# Side-chain substitutions in a nanobody modelled against the NrdR ATP-cone domain

A largely helical surface that mixes charged and nonpolar side chains poses two problems: a binder must cover the nonpolar patches while leaving nearby charges paired or exposed to water. The surface studied here belonged to the ATP-cone domain of the transcriptional repressor NrdR from Koribacter versatilis. All structures were predicted, and every reported effect came from a computed assessment of the interface rather than a measurement.

Target sequence: YMVVKKDGRRERFDRQKVLNGLMRACEKRPVSIGKLEAIVNEAETFVIDSPERERRTSEIGQLIMEHLKKYDKVAYVRFASVYLDFKDVRE

Starting nanobody: QVQLQESGGGLVQAGGSLRLSCAASGRTFRNSIMGWYRQAPGKERELVATILNPEFIVYADSVRGRFTIARDNAKNTVYLQMNSLNPEDTAVYYCNAEEFDAASGRFDDYWGQGTQVTVSS

A model of the two together, with the target as the first chain:
């Protein structure tokens, strides 16, 4: 199952990449690893449940941020600051 | 060394308004997250508001609709307009800046010394 980048390229969904980004955003924040793994599972399910088993990175990012905001507003803004505006920044 | 200097605190009656300012020096915070936290006596420090840019602003539920955060990147300053103040808003208010350091993979954070806000009934 695939992720569509903003330039149209398709890549396989990478659970570890998503989890690592969440862990960085939640550094020193009171959000358990189990909650972060649950967000990763929701993102994966979101891609799998799509009609073509693919989603845009922007859609996945938005879903992640919606879940993260419920747990920790600081982690939410941190995630946005590093990852949401990926069009000009690669890790 | 980075310094954050708060100003604008003081004593105000319930229903009143105050505007806090936080001037940053020692570096420019263009891609940082800036914000305000507060600590009331006997309580833990809590988020009040943060701003990355005008499209990404977060408020604590207890202040939503009453407080407004804004930043002026040209002045390297963040502001907190506090309206409809009540006694539960009494606290020391701290300015905060956070910036992601790609080399370390961590967020660096910086804190001001705090400014007292006291709301009398």
């Amino acid at each position: 199952y695939m992720v569509v980048k903003k330039d149209g390229r398709r890549e396989r969904f990478d659970r570890q990449k998503v989890l690592n980004g969440l862990m960085r955003a939640c550094e020193k924040r009171p959000v358990s690893i189990g909650k972060l793994e649950a967000i990763v599972n929701e993102a994966e399910t979101f891609v799998i449940d799509s009609p073509e088993r693919e989603r845009r990175t922007s859609e996945i990012g938005q879903l992640i941020m919606e879940h993260l905001k419920k747990y920790d507003k600081v982690a939410y803004v941190r995630f946005a600051s590093v990852y949401l505006d990926f069009k000009d920044v690669r890790e | 060394q980075v310094q954050l200097q708060e100003s604008g605190g003081g004593l105000v009656q319930a229903g009143g308004s105050l505007r806090l300012s936080c001037a940053a020096s020692g570096r420019t915070f263009r891609n940082s997250i800036m914000g305000w936290y507060r600590q009331a006596p006997g309580k833990e420090r809590e988020l009040v508001a943060t701003i990355l840019n005008p499209e990404f602003i977060v408020y604590a539920d207890s202040v939503r609709g009453r407080f407004t955060i804004a930043r002026d990147n040209a002045k390297n300053t963040v502001y907190l307009q506090m309206n409809s103040l009540n006694p539960e808003d009494t606290a020391v208010y701290y300015c905060n800046a956070e910036e992601f350091d790609a080399a370390s993979g961590r967020f660096d954070d910086y804190w001001g010394q705090g400014t007292q806000v006291t709301v009398s009934s």

Residues were numbered sequentially along each chain, without an antibody numbering scheme. Initially, the nanobody lay against the target helix spanning Lys73 to Leu84. Its Asp61, Glu98 and Arg106 formed salt bridges with target Lys73, Arg78 and Glu27, respectively. Each design was made from, and compared with, the best one so far, called the reference. All substitutions were in the nanobody.

Design 1. With p.Phe100Leu in CDR3, computed binding was essentially unchanged. Phenylalanine had rested against target Val82, whereas the smaller leucine only grazed it, suggesting that this contact contributed little.

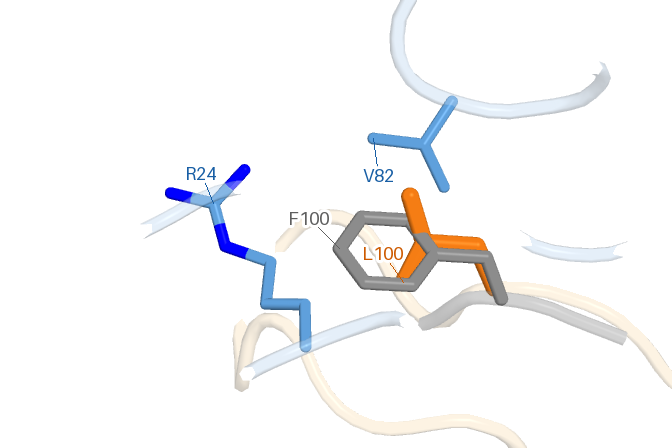
The p.Phe100Leu substitution beside target Arg24 and Val82, with the old side chain gray, the new one orange and target residues blue. Each close-up shows one of several predicted models, with close polar atoms joined by dashes; the text follows the consensus of the predictions, so the two can differ.

Design 2. The CDR3 substitution p.Glu98Tyr sent computed binding sharply down. Glutamate had formed a salt bridge with target Arg78, and the variant could not be placed reliably. Losing the negative charge, adding a bulky ring, or both were plausible causes.

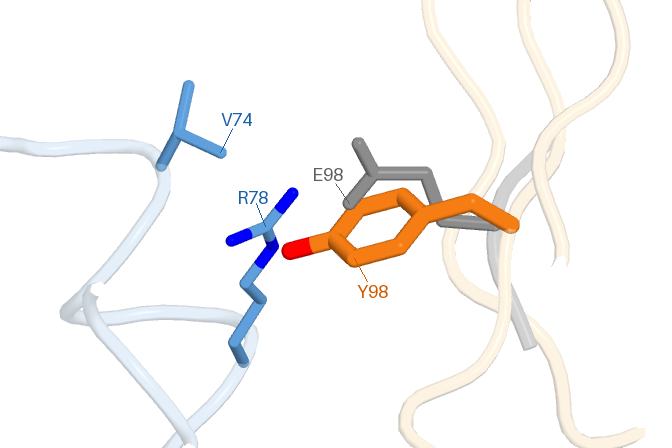
The p.Glu98Tyr variant overlaid on the earlier pose, with target Val74 and Arg78.

Design 3. Combining p.Ile33Arg in CDR1 with p.Thr50Ser and p.Leu52Ile in CDR2 made the nanobody far less likely to bind, by the model. No dependable pose emerged. Ile33 had covered target Val77, Arg78 and Ser81, Leu52 had met Ala80 and Ser81, and Thr50 had brushed Val77. A positive charge near Arg78 may have been unfavorable, but the substitutions were not separated.

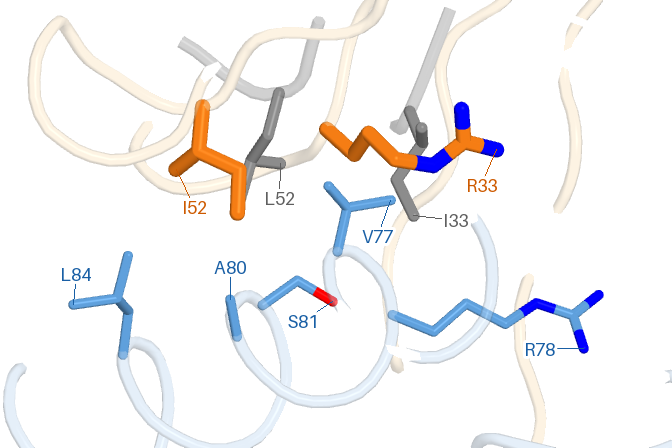
The p.Leu52Ile and p.Ile33Arg substitutions with target Val77, Arg78, Ala80 and Ser81.

Design 4. After p.Phe107Leu in CDR3, computed binding dropped steeply. The ring had lain against target Arg78 and Val82, and the leucine variant's position was uncertain. Since leucine is also hydrophobic, this site probably needed the size or flat face of an aromatic ring.

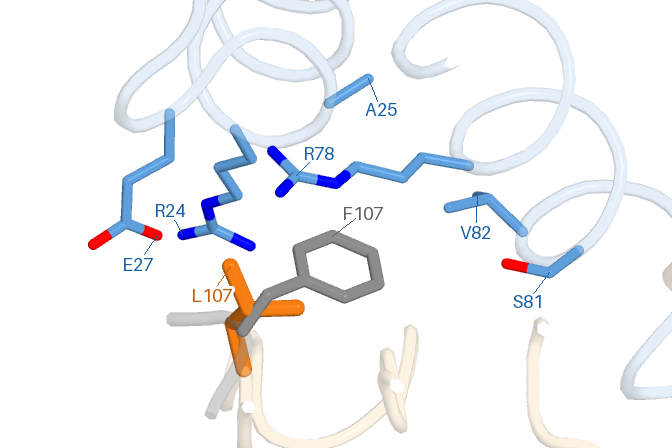
The p.Phe107Leu substitution among target Glu27, Arg78 and Val82.

Design 5. The CDR1 substitution p.Ile33Val left computed binding about level. The shorter valine still reached target Val77 but no longer Arg78 or Ser81, so those two contacts appeared dispensable here.

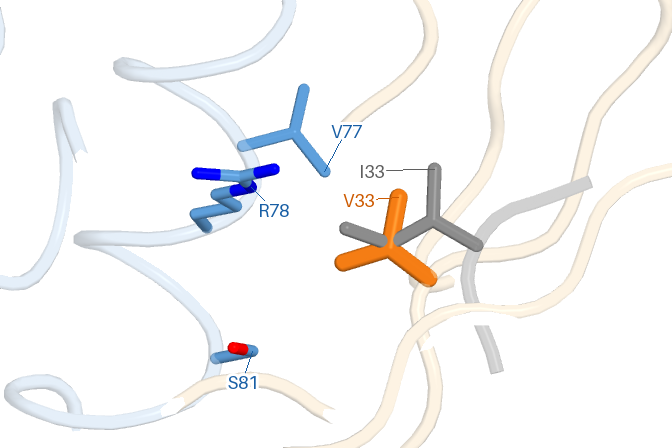
The p.Ile33Val substitution facing target Val77, Arg78 and Ser81.

Design 6. Computed binding with p.Thr50Trp and p.Val58Asp, both in CDR2, went down, and no pose could be trusted. Thr50 had only skimmed target Val77, while Val58 had nestled against Lys73, Tyr76 and Val77. Either crowding by tryptophan or partial burial of aspartate could have been responsible.

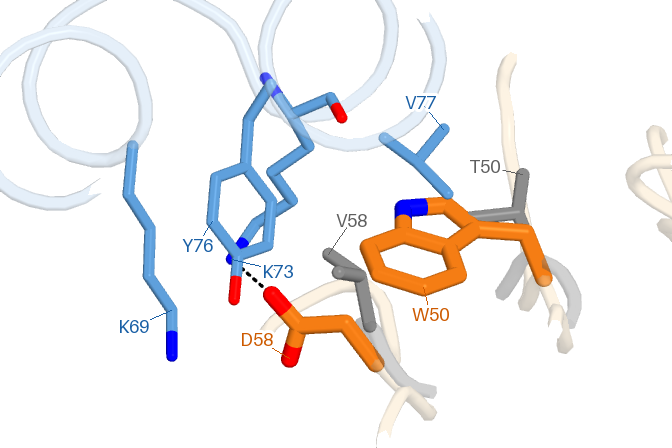
The p.Val58Asp and p.Thr50Trp substitutions near target Lys73, Tyr76 and Val77.

Design 7. Introducing p.Ala102Arg in CDR3 made the nanobody more likely to bind, by the model. Alanine had made no consistent contact, and arginine reached target Val82 and Phe86 only marginally, which hardly explained the gain. This design became the reference.

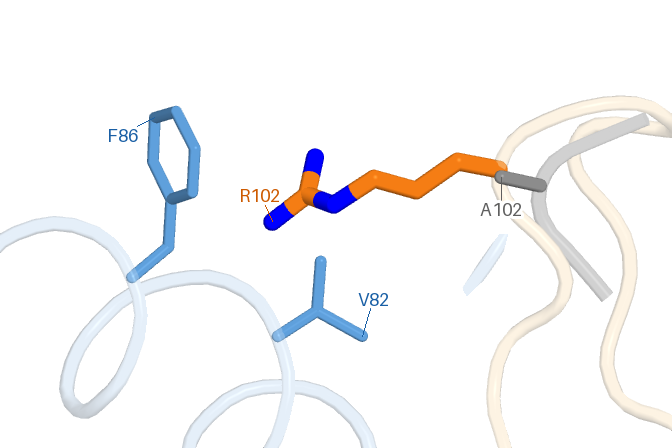
The p.Ala102Arg substitution with target Val82 and Phe86.

Design 8. Together, p.Leu52Asn in CDR2 and p.Arg102Asn and p.Phe107Met in CDR3 drove computed binding far down, leaving the pose unresolved. They removed the leucine beside target Ala80 and Ser81, the newly gained arginine, and the ring on Arg78 and Val82. Design 4 suggested that losing the ring might have sufficed.

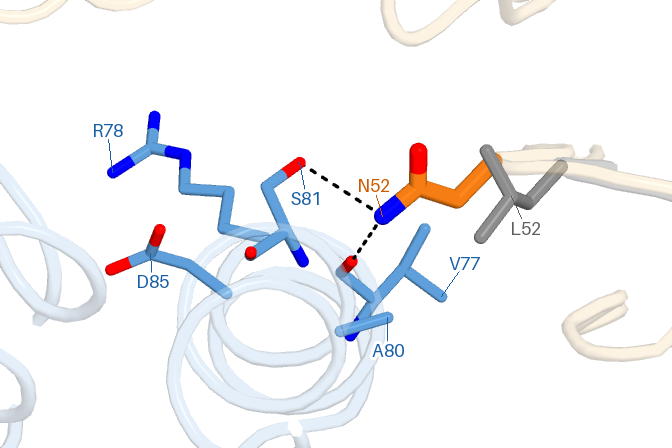
The p.Leu52Asn substitution near target Ala80, Ser81 and Asp85.

Design 9. Pairing p.Phe56Met in CDR2 with p.Arg106Lys in CDR3 made little difference to computed binding. Methionine retained contact with target Tyr76 and Ala80 but lost Met65 and Leu84. Lysine stayed against Glu27 without arginine's salt bridge. Neither the wider packing nor that ion pair seemed essential.

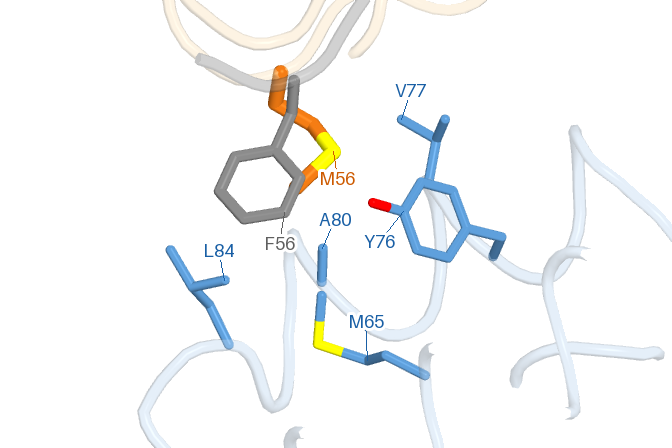
The p.Phe56Met substitution with target Met65, Tyr76, Ala80 and Leu84.

Design 10. With p.Phe56Tyr in CDR2 and p.Phe100Tyr and p.Ser104Met in CDR3, the nanobody was about as likely to bind, by the model. Tyr56 kept target Met65, Ala80 and Leu84 but lost Tyr76. Tyr100 stayed on Val82 and added packing and a hydrogen bond with Arg24, while position 104 still made no lasting contact. Nanobody Leu47 gained contact with Lys73, but Arg106 lost its salt bridge to Glu27, so gains and losses may have cancelled.

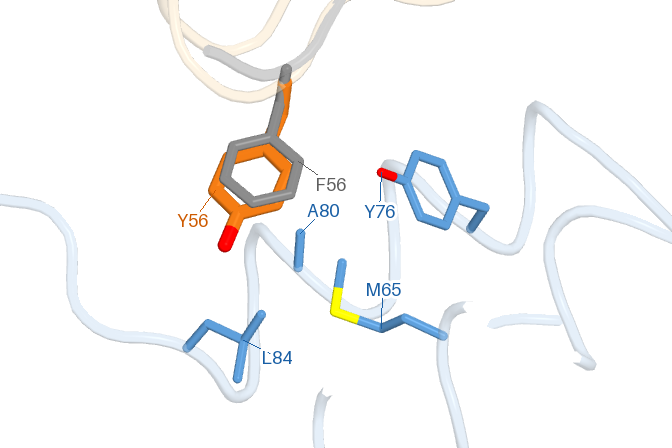
The p.Phe56Tyr substitution beside target Met65, Tyr76, Ala80 and Leu84.

Design 11. Computed binding held steady after p.Tyr59Phe in CDR2. This residue hydrogen-bonded to target Lys73 through its backbone, and the bond survived removal of the side-chain hydroxyl.

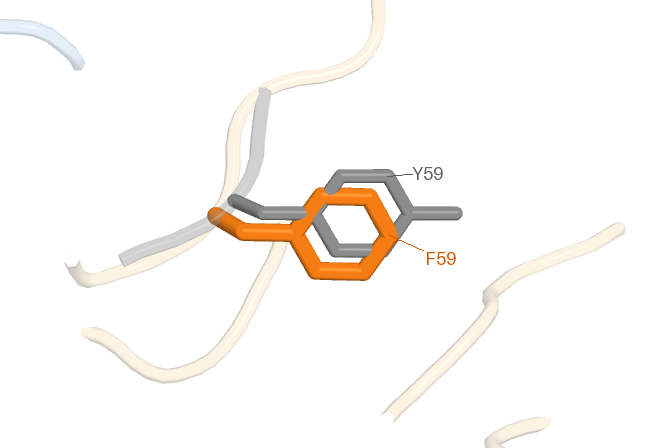
The p.Tyr59Phe substitution, with no target residue near enough to draw.

Design 12. The combination of p.Phe56Ile in CDR2 with p.Arg106His and p.Phe107Trp in CDR3 raised computed binding. Tryptophan kept the packing on target Arg78 and Val82, extended it to Glu27, and hydrogen-bonded to the Arg24 backbone; its own backbone bonded to Glu27. His106 lay against Glu27 with a hydrogen bond replacing the salt bridge. Ile56 covered Val77 and Ala80, a smaller footprint than before. The larger ring at 107, with its hydrogen-bond donor, was a plausible but unisolated source of the gain. All three substitutions entered the reference.

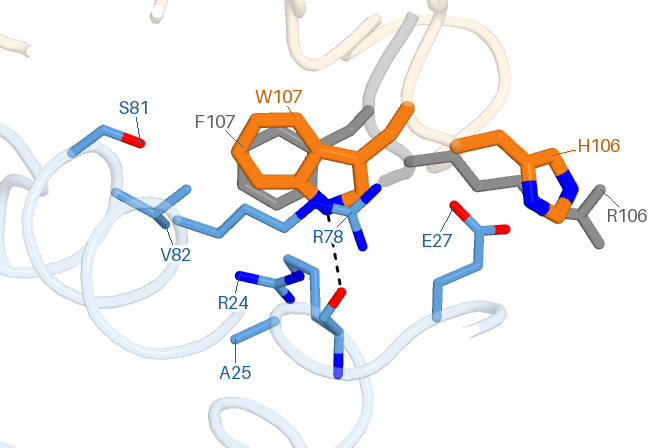
The p.Phe107Trp and p.Arg106His substitutions with target Arg24, Glu27, Arg78 and Val82.

Design 13. Three CDR3 substitutions, p.Gly105Arg, p.Trp107Asp and p.Asp109Tyr, brought computed binding down heavily. The pose shifted, Asp107 retained none of tryptophan's contacts, and His106 parted from target Glu27. Arg105 merely grazed Arg24 and Glu27. New interactions, including hydrogen bonds from Tyr109 to target Arg78 and from the Asp101 backbone to target Arg24, apparently could not compensate.

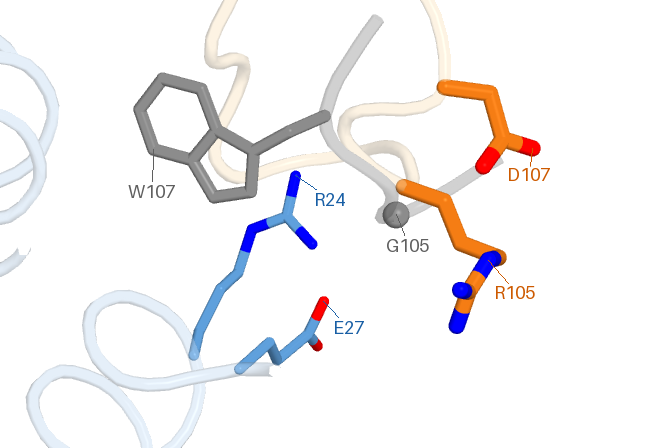
The p.Trp107Asp and p.Gly105Arg substitutions near target Arg24 and Glu27, with the earlier binder overlaid on the new pose.

Design 14. Carrying p.Ile33Trp in CDR1 and p.Phe100Asp and p.Asp109Tyr in CDR3, the nanobody was much less likely to bind, by the model, and had no credible pose. Tryptophan may have been too large for the space against target Val77, Arg78 and Ser81. However, Phe100, which lay on target Arg24 in this reference, was also lost. Asp109 had made no stable contact.

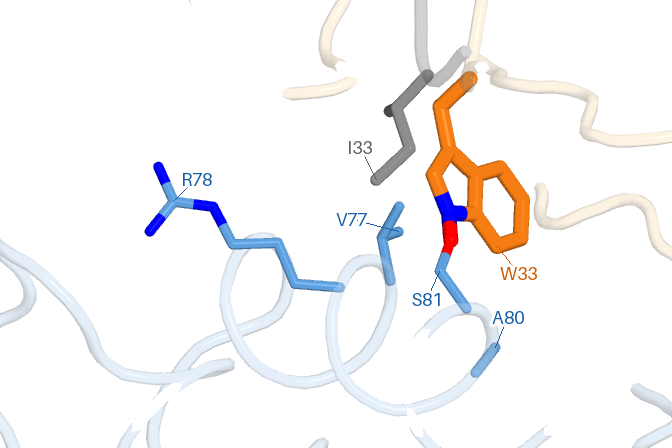
The p.Ile33Trp substitution facing target Val77, Arg78, Ala80 and Ser81.

Design 15. For p.Thr50Asn in CDR2 with p.Phe100Asp and p.Asp109Lys in CDR3, computed binding fell a long way, and placement was unreliable. Thr50 and Asp109 had made little or no target contact. Designs 14 and 15 shared Asp100, hinting that a carboxylate could not replace hydrophobic packing even beside target Arg24, although neither isolated it.

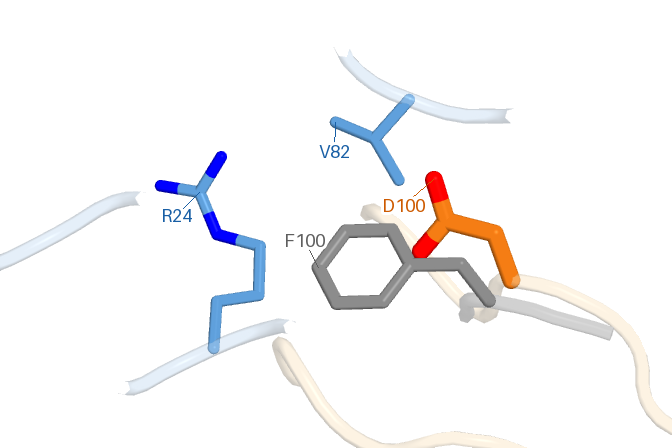
The p.Phe100Asp substitution with target Arg24 and Val82, the variant overlaid on the earlier pose.

Design 16. On its own, p.Val58Trp in CDR2 lowered computed binding greatly. Valine had fitted against target Lys73, Tyr76 and Val77, whereas tryptophan met only Lys73. The salt bridge from framework Asp61 to Lys73 also disappeared, suggesting that the large ring disturbed this end of the interface.

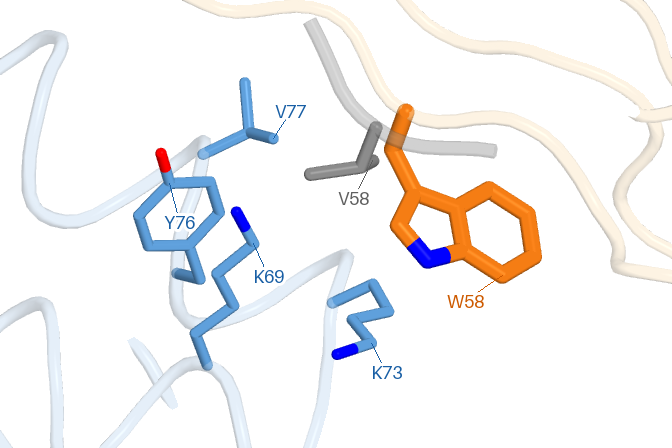
The p.Val58Trp substitution near target Lys73, Tyr76 and Val77.

Design 17. With p.Leu52Arg in CDR2 and p.His106Tyr and p.Asp109Asn in CDR3, the model judged binding less likely. Arg52 hydrogen-bonded to target Ser81 but abandoned Ala80, Tyr106 stayed against Glu27 without histidine's hydrogen bond, and Asn109 just reached Arg78. Either lost interaction could have contributed.

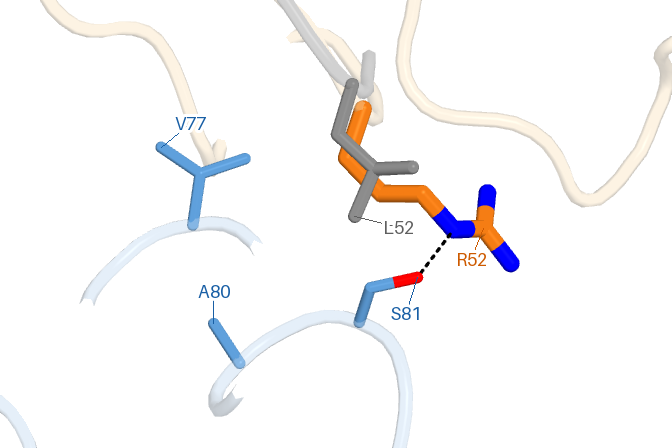
The p.Leu52Arg substitution with target Val77, Ala80 and Ser81.

Design 18. The CDR1 substitution p.Ile33Leu had no clear effect on computed binding. Leucine kept target Val77 and Arg78 but lost Ser81, while nanobody Thr50 closed onto Val77. As in design 5, another aliphatic side chain appeared to serve.

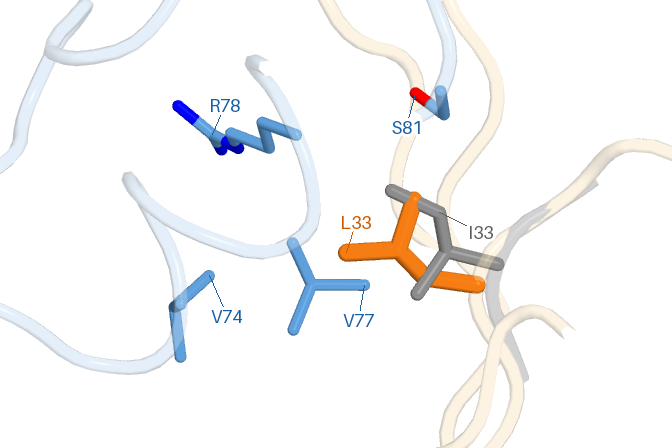
The p.Ile33Leu substitution beside target Val77, Arg78 and Ser81.

Design 19. When p.Ser32Tyr in CDR1 was paired with p.Val58Ala in CDR2, computed binding went up. Neither residue at position 32 consistently touched the target. Ala58 kept target Lys73 and Tyr76 and lost Val77, which nanobody Thr50 now covered; the Tyr59 backbone bond to Lys73 was lost. The smaller alanine may have eased the fit, but an indirect effect of Tyr32 was not excluded. Both substitutions were kept.

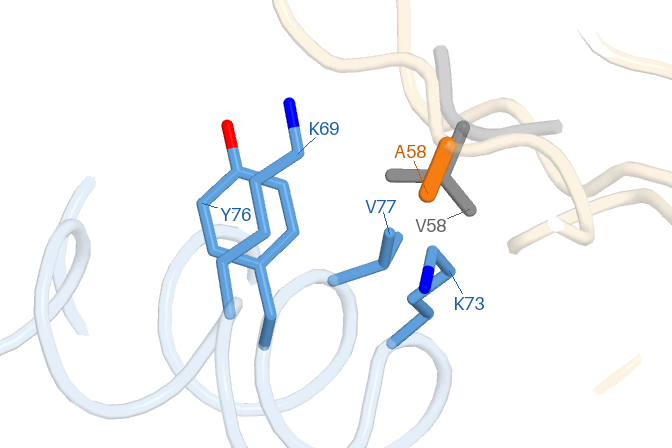
The p.Val58Ala substitution near target Lys73, Tyr76 and Val77.

Design 19 was the best overall, carrying p.Ser32Tyr, p.Phe56Ile, p.Val58Ala, p.Ala102Arg, p.Arg106His and p.Phe107Trp. By the model, it was far more likely to bind than the starting nanobody, although confidence in its interface was only moderate.

Final nanobody: QVQLQESGGGLVQAGGSLRLSCAASGRTFRNYIMGWYRQAPGKERELVATILNPEIIAYADSVRGRFTIARDNAKNTVYLQMNSLNPEDTAVYYCNAEEFDRASGHWDDYWGQGTQVTVSS

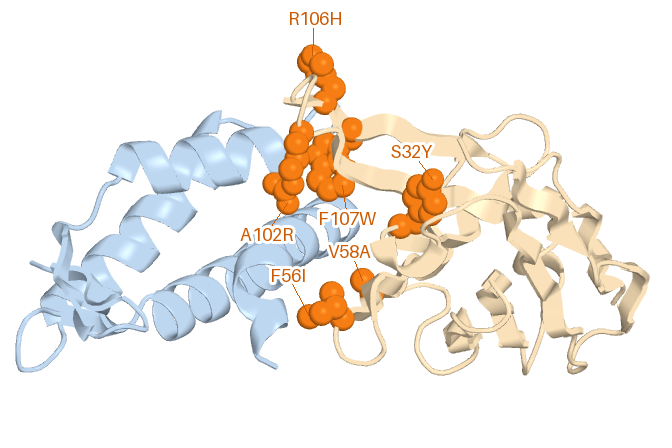
The final complex, with the target pale blue, the nanobody pale orange and side chains differing from the start as orange spheres.

For this target, the predictions favored an aromatic ring at nanobody position 107 over target Arg78 and Val82, and glutamate at 98 paired with Arg78. The best design used Trp107 and His106 to add hydrogen bonds at target Arg24 and Glu27, and retained the salt bridge from Asp61 to target Lys73. Along the target helix around Val77 and Ala80, the predictions favored moderate hydrophobic side chains at nanobody positions 33 and 52 and a small one at 58. Position 56 accepted varied hydrophobic residues, position 100 accepted leucine or an aromatic ring, and arginine at 102 helped for unclear reasons.

The clearest substitutions to avoid were leucine at 107, tyrosine at 98 and tryptophan at 58. Charged residues at 33, 52, 58, 100 or 107, and tryptophan at 33 or 50, also accompanied lower computed binding, though only alongside other substitutions.